# Side-chain replacements in a minibinder against a Dickeya DUF1176 protein

A phenylalanine on a strand, with a lysine close by on either side, marked one edge of the site on the target, a DUF1176 domain-containing protein from Dickeya. The rest of the site mixed leucines with charged residues in helices and loops. All structures were computed, so every effect on binding is a prediction, not a measurement.

Target sequence: MQFTKNLFFGVALALLSGSALAAEAKILGYPVPVQKEFKDWQVTCNNLNTCQLNNYADRFSYLYVILKRDAGASGKISLSILLKPDQQVVYLDGVPFPLDAADWQMDSEPDGDGKFYRHTTRLEVIQRFIQAARNAQQLTLMEPPVAQDEADGAMMSLSGLSAALLLADERQGRLKNRSALLNIGEGEVSQVP

Starting minibinder, 86 residues: SEEESAAAKAFKGVDLEEVIEFLEYLVEEEIESDEKKEILLEMLDAIKEELESVGDDEEKREFIREALEKILELIEAIIEKQKARQ

This is the structural model for those sequences.
């Protein structure tokens, strides 16, 4: 147990006093796309630092969640979920999350298994989803428990979402920033001084 | 502003196991020195073991969160020095 405290001081001092790192500033001339999986979430950031977080659950289950955010101070954000057209609510650890038609737009063409992507760009909706989902272990299409013979295509693990959000925020320079995906929807209404 | 010392926290309310996974990724992908990588990964492994040991003790979990915030600052400082060598 004491190991952790002593390790911090010893290693931190060594890193600070170590020889300068051999570094090539390759980032500026050759943008490198990022792709990393954190359990059930895949993060992909392109060479414009647009980041997309995907959860495909089981690749063939056709229950997909996609969170996308452009880089930059005014970067757009969108949330998409592949669902049957009559699905009106999803459940985050059994807590209903309604898919109000006023907030969501459904694609005109299906994208697999008779399902259509629904999209929202409503920041407050996306904020509520992120807040609920990062505190949940699973998303289901019906109120749990989900019967084992119904689970295929009807539930997904949300494990890894926080790590995925951290990576996207880091790539976009938003860590410790109020615009970070992890800070969206957090906290109280800011009072104007 | 640094005087406010209220620097925004990157990991407030975040699952600490996922914070560790994220920091391991940063170290592996962004730190160029193999020696510093190894040391940082050992630090993160030790914190992971401590996290398993403390369970639901909120005070100790917050101490770990603060330690992880400082490790992020250390990683960022190393990366900045790497960039400055262009």
């Amino acid at each position: 147990m004491q190991f952790t405290k002593n390790l911090f001081f010893g290693v931190a001092l060594a890193l600070l006093s170590g020889s300068a790192l051999a570094a090539e500033a390759k980032i500026l001339g050759y943008p490198v796309p990022v792709q990393k999986e954190f359990k059930d979430w895949q993060v992909t950031c392109n060479n414009l630092n647009t980041c997309q977080l995907n959860n495909y659950a089981d690749r063939f289950s056709y229950l997909y969640v996609i969170l996308k955010r452009d880089a930059g101070a005014s970067g757009k954000i969108s949330l998409s979920i592949l669902l049957k057209p009559d699905q009106q609510v999803v459940y985050l650890d059994g807590v209903p999350f309604p898919l109000d038609a006023a907030d969501w737009q459904m694609d005109s063409e299906p994208d697999g298994d008779g399902k259509f992507y629904r999209h929202t760009t409503r920041l407050e909706v996306i904020q509520r989803f992120i807040q609920a989902a990062r505190n949940a272990q699973q998303l289901t299409l019906m109120e749990p428990p989900v019967a084992q013979d119904e689970a295929d295509g009807a539930m997904m693990s949300l494990s890894g979402l926080s790590a995925a959000l951290l990576l996207a925020d880091e790539r976009q320079g938003r860590l410790k920033n109020r615009s970070a995906l992890l800070n969206i929807g957090e906290g109280e209404v800011s009072q104007v001084p | 502003s640094e005087e406010e010392s209220a620097a925004a926290k990157a990991f407030k309310g975040v699952d600490l196991e996922e914070v560790i996974e994220f920091l391991e990724y940063l170290v592996e992908e962004e730190i160029e020195s193999d020696e510093k990588k190894e040391i940082l990964l050992e630090m993160l492994d030790a914190i992971k073991e401590e996290l398993e040991s403390v369970g639901d003790d909120e005070e100790k979990r917050e101490f770990i969160r603060e330690a992880l915030e400082k490790i992020l600052e250390l990683i960022e400082a190393i990366i900045e020095k790497q960039k400055a060598r262009q």

Each design was made from, and compared with, the best one so far, called the working design.

## Gly13Gln, Val19Phe and Gln86Ile

The backbone of binder loop residue Gly13 hydrogen-bonded to target Arg134, Val19 in helix 2 grazed target Leu166, and terminal Gln86 rested on target Ala25. The variant's predicted binding fell far below that of the working design. No reliable pose emerged to explain this, although glutamine may have strained a loop shape suited to glycine.

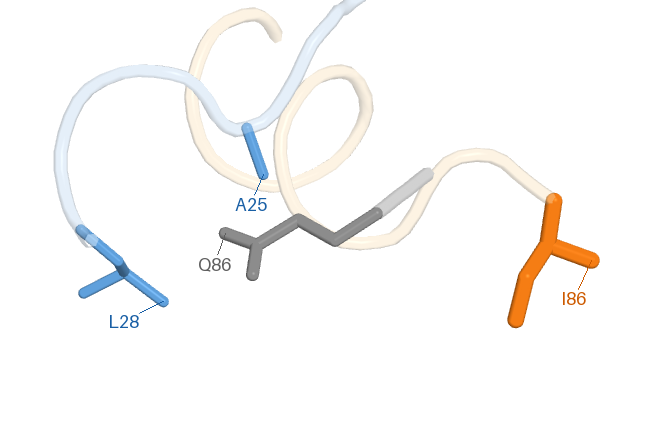
Gln86Ile is overlaid on the earlier pose near target Ala25 and Leu28, with the old side chain gray, the new one orange and target residues blue. Each close-up shows one of several predicted models, with close polar atoms joined by dashes; only those that persist from model to model count as bonds in the text.

## Phe22Leu and Arg85Tyr

Binder Phe22 in helix 2 lay against target Leu166, Leu167, Glu170 and Leu175. Arg85 in helix 4 touched target Ala20, Leu21 and Ala23, hydrogen-bonding to the Ala20 backbone. These replacements were expected to make binding much weaker. The complex could not be modelled confidently. Leucine may have underfilled the hydrophobic patch, but losing the arginine could also have mattered.

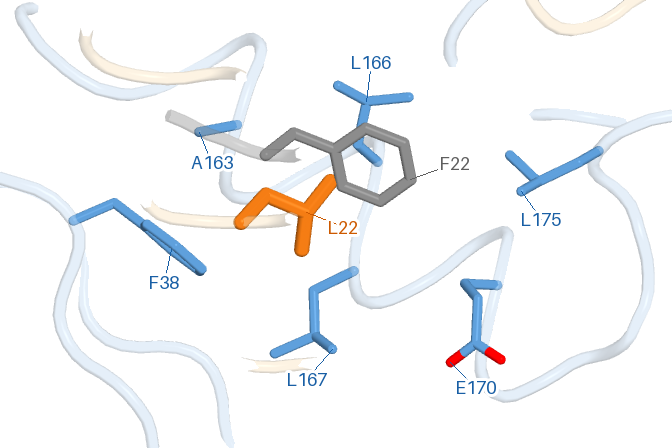
Phe22Leu is shown among target Phe38, Ala163, Leu166, Leu167, Glu170 and Leu175.

## Lys12Asn and Gln86Gly

Binder loop residue Lys12 brushed target Arg134 and Glu186, while Gln86 contacted target Ala25. The modelled interaction lost strength against the working design. The variant had no dependable pose, and these modest original contacts did not explain the loss.

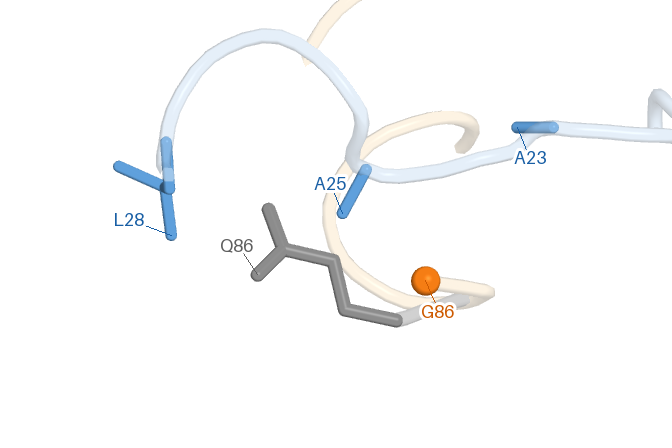
Gln86Gly is overlaid on the earlier pose beside target Ala23, Ala25 and Leu28.

## Glu30Lys and Ala67Lys

Binder Glu30 in helix 2 formed a salt bridge with target Arg171, whereas Ala67 in helix 4 had no lasting target contact. The variant was predicted to be a stronger binder and became the working design. The pose shifted and Lys30 paired with target Glu170, while Lys67 stayed out of contact. The new pairing plausibly helped, though neither replacement was tested alone.

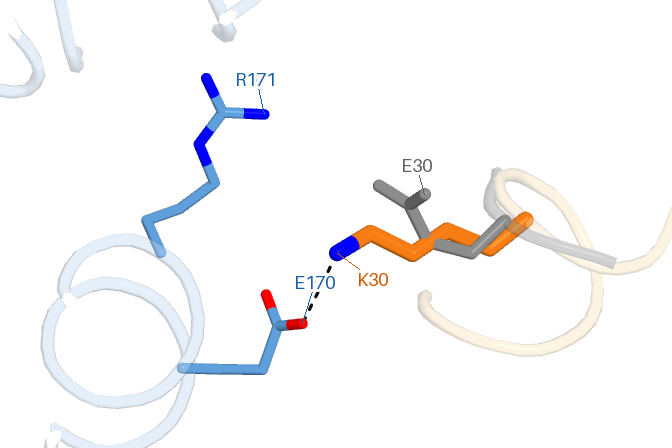
Glu30Lys is shown with target Glu170 and Arg171.

## Glu18Arg, Tyr25Trp and Leu26Gln

In binder helix 2, Glu18 hydrogen-bonded to the backbone of target Gly160, Ser162 and Ala163. Tyr25 lay against target Lys36, Phe38 and Leu167, and Leu26 against target Glu170. The computed interaction suffered greatly, and no trustworthy pose was found. Arginine cannot accept hydrogen bonds from backbone amides as a carboxylate does, one possible cause among these changes.

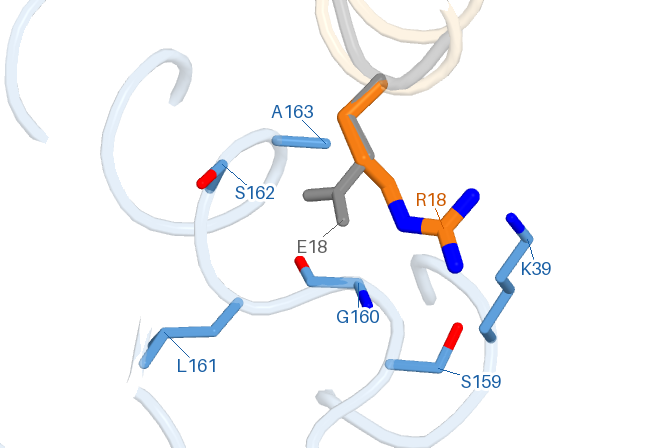
Glu18Arg is overlaid on the earlier pose near target Lys39 and Ser159 through Ala163.

## Glu21Asp and Ala77Ile

Binder Glu21 in helix 2 touched target Phe38 and formed a salt bridge with target Lys39. Ala77 in helix 4 made no persistent contact. In predicted binding the variant outperformed the working design, and both replacements were kept. In a shifted pose, Asp21 retained the Phe38 contact without the salt bridge, and Ile77 did not engage the target. The contacts left the gain unexplained.

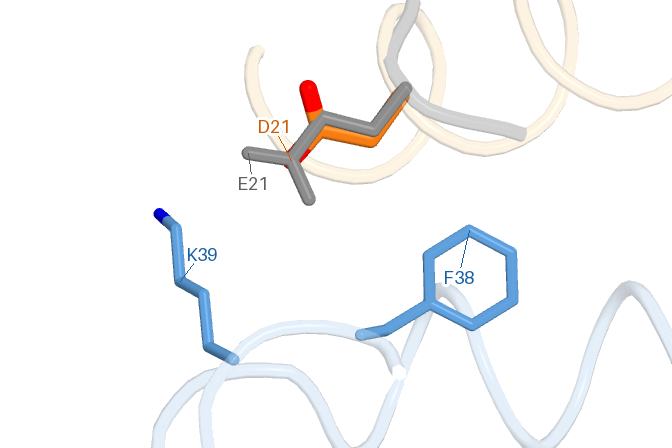
Glu21Asp is shown beside target Phe38 and Lys39.

## Asp21Gly and Leu72Tyr

Binder Asp21 rested on target Phe38, and Leu72 in helix 4 on target Leu175. Adding these replacements was expected to weaken binding greatly. The pose moved, with Tyr72 still on Leu175 but Gly21 scarcely reaching Phe38. Binder Val14 gained target Ser162, while Tyr25 lost target Phe38 and Ala8 lost target Lys176. Poorer coverage of Phe38, a helix loosened by glycine, or the bulkier tyrosine could have been responsible.

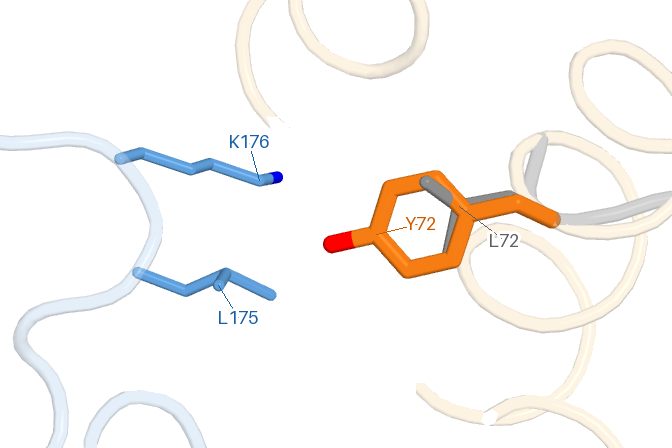
Leu72Tyr is shown near target Leu175 and Lys176, with the old binder overlaid on the new pose.

## Val19Ile and Tyr25Phe

Binder Val19 lightly touched target Leu166, and Tyr25 contacted target Lys36, Phe38 and Leu167. The modelled interaction lost much of its strength. In an altered pose, Ile19 made no steady contact and Phe25 exchanged target Phe38 for Val34. Binder Ala6 displaced Ala8 at target Lys176, Glu17 paired with target Lys39, and Glu18 lost its hydrogen bond to target Gly160. The tyrosine hydroxyl may have helped position the ring, although Ile19 could also have moved the helix.

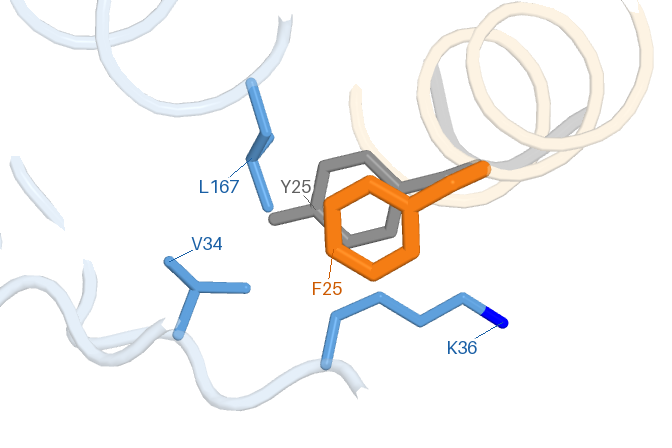
Tyr25Phe is shown with target Val34, Lys36 and Leu167, with the old binder overlaid on the new pose.

## Ala8Glu and Tyr25Asp

Binder loop residue Ala8 touched target Lys176, while the Tyr25 ring spanned target Lys36, Phe38 and Leu167. The variant was predicted to be a far weaker binder and could not be placed reliably. A short, charged aspartate probably substituted poorly for a ring on this partly nonpolar surface, though Glu8 may have contributed.

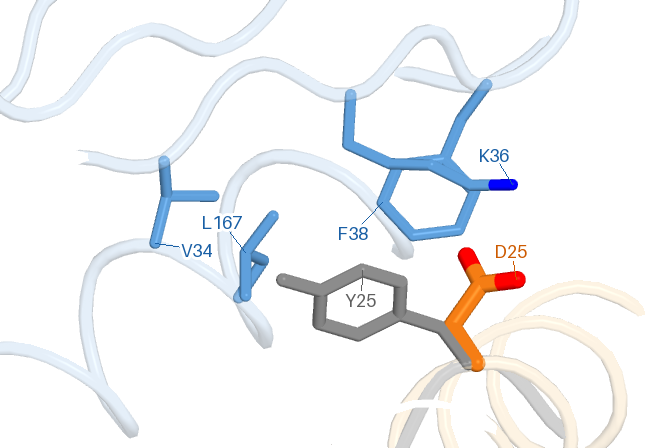
Tyr25Asp is overlaid on the earlier pose near target Val34, Lys36, Phe38 and Leu167.

## Glu18Asp, Lys37Arg and Lys48Arg

Binder Glu18 now hydrogen-bonded to the target backbone from Gly160 through Ala163. Lys37 and Lys48 in binder helix 3 had no stable target contacts. The computed interaction benefited, and all three replacements were carried forward. Asp18 kept the hydrogen bonds to target Ser162 and Ala163 and added a salt bridge with target Lys39. The shorter acid may have served both roles well, but its effect was not separated from that of the arginines, which remained off the interface.

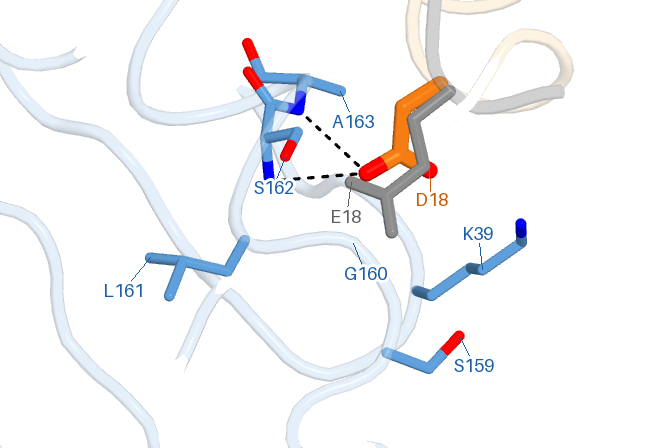
Glu18Asp is shown with target Lys39 and Ser159 through Ala163.

## Tyr25His, Ile31Pro and Leu72Lys

Binder Tyr25 sat on target Lys36, Phe38 and Leu167, and Leu72 on target Leu175, while loop residue Ile31 had no regular partner. Predicted binding fell well short of the working design. His25 and Lys72 kept those partners in a shifted pose. Binder Glu17 paired with target Lys39, and Lys12 lost a backbone hydrogen bond to target Arg134. The more polar side chains may have packed less favorably, or proline may have distorted the loop.

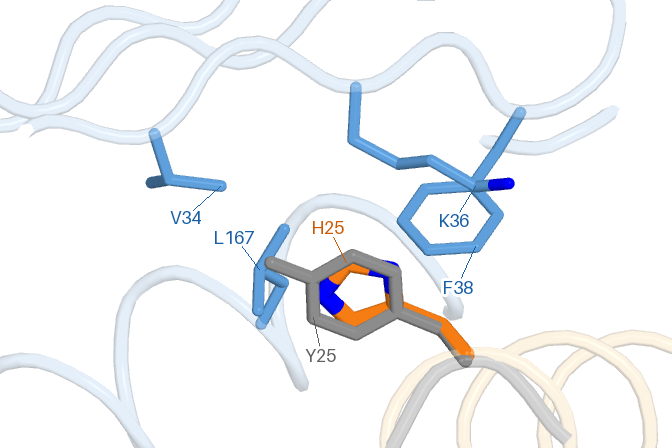
Tyr25His is shown near target Val34, Lys36, Phe38 and Leu167, with the old binder overlaid on the new pose.

## Ala7Tyr, Tyr25His and Leu72Lys

Binder Ala7 in helix 1 made no sustained contact, Tyr25 covered the patch around target Phe38, and Leu72 met target Leu175. These replacements were expected to make binding far weaker. Tyr7 reached target Arg178 and Asn183, His25 kept the tyrosine's partners, and Glu17 paired with target Lys39. Lys72, however, lay close to target Lys176 and may have been repelled. The repeated loss implicated His25, Lys72 or both.

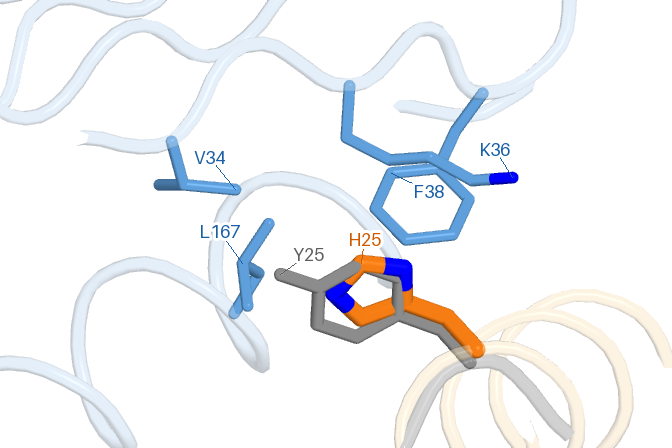
Tyr25His is shown among target Val34, Lys36, Phe38 and Leu167.

## Ala7Tyr and Glu66Ala

Neither binder Ala7 nor Glu66 in helix 4 consistently touched the target. The modelled interaction roughly kept the strength of the working design, which was retained. Tyr7 only grazed target Arg178, and Ala66 stayed uninvolved. This suggested that Tyr7 had not driven the preceding loss.

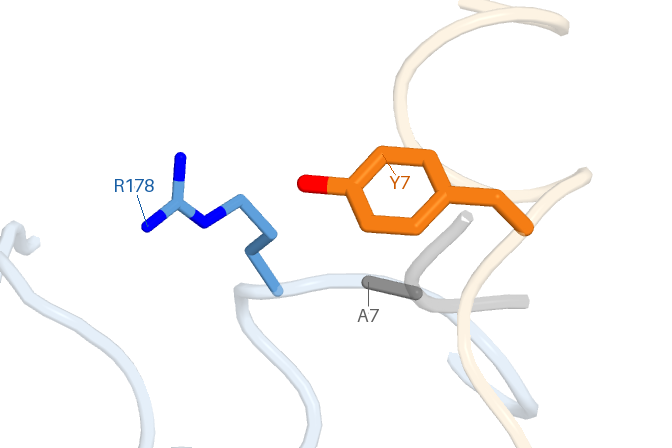
Ala7Tyr is shown beside target Arg178.

## Phe11Ile and Glu76Tyr

Binder loop residue Phe11 lay on target Leu166, and Glu76 in helix 4 formed a salt bridge with target Lys176. The variant was predicted to be a much weaker binder. As the pose shifted, Ile11 hardly reached Leu166, Tyr76 settled on target Leu175, and binder Ala6 met target Lys176. The new contacts apparently did not offset the reduced hydrophobic packing and the missing salt bridge.

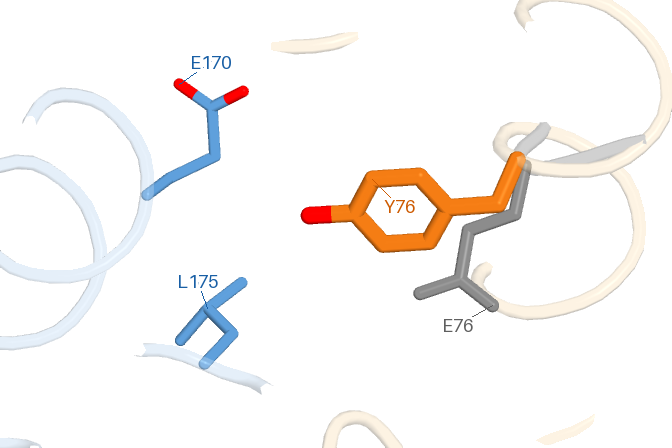
Glu76Tyr is shown near target Glu170 and Leu175, with the old binder overlaid on the new pose.

## Lys30Glu, Glu32Lys and Leu72Met

Binder Lys30 paired with target Glu170 despite the nearby positive charge of target Arg171. Loop residue Glu32 had no steady partner, and Leu72 touched target Leu175. The computed interaction suffered. Met72 kept that contact and binder Glu17 paired with target Lys39, but neither Glu30 nor Lys32 engaged the target. Losing the Glu170 salt bridge was a likely cause, consistent with the earlier gain involving Glu30Lys.

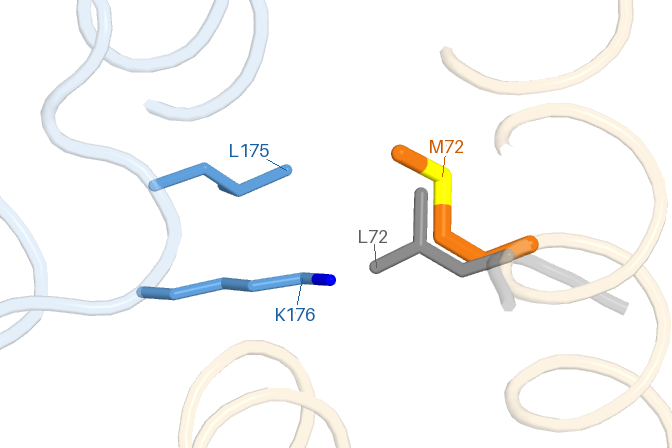
Leu72Met is shown with target Leu175 and Lys176.

## Glu18Asp, Glu21Asp, Glu30Lys, Lys37Arg, Lys48Arg, Ala67Lys and Ala77Ile together

The best design carried these seven replacements and was predicted to bind far better than the starting minibinder. In its confidently modelled interface, both binder Asp18 and Asp21 formed salt bridges with target Lys39.

Final sequence: SEEESAAAKAFKGVDLEDVIDFLEYLVEEKIESDEKREILLEMLDAIREELESVGDDEEKREFIREKLEKILELIEIIIEKQKARQ

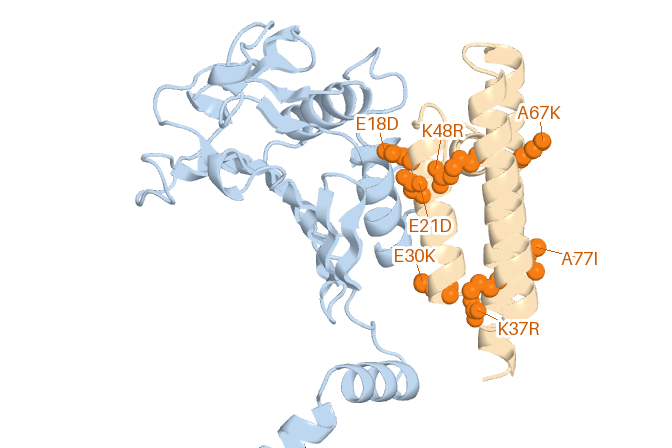
The final complex is shown with the target pale blue, the binder pale orange and side chains that differ from the start as orange spheres.

The predictions favored an interface carried by binder helix 2. It offered short acids at positions 18 and 21 to target Lys39, with Asp18 also meeting the target Ser162 and Ala163 backbone. Phe22 covered the target's leucine patch, Tyr25 lay on target Phe38, and Leu26 and Lys30 met target Glu170. Around this helix, the models favored an aromatic Phe11 on target Leu166, a nonpolar Leu72 on target Leu175, an acidic Glu76 beside target Lys176, and the backbone of binder positions 12 and 13 against target Arg134.

The predictions disfavored designs that shrank binder Phe11 or Phe22, replaced Tyr25 or Leu72, or placed arginine at 18 or glycine at 21. Because every design combined replacements, these single-position preferences remained inferences.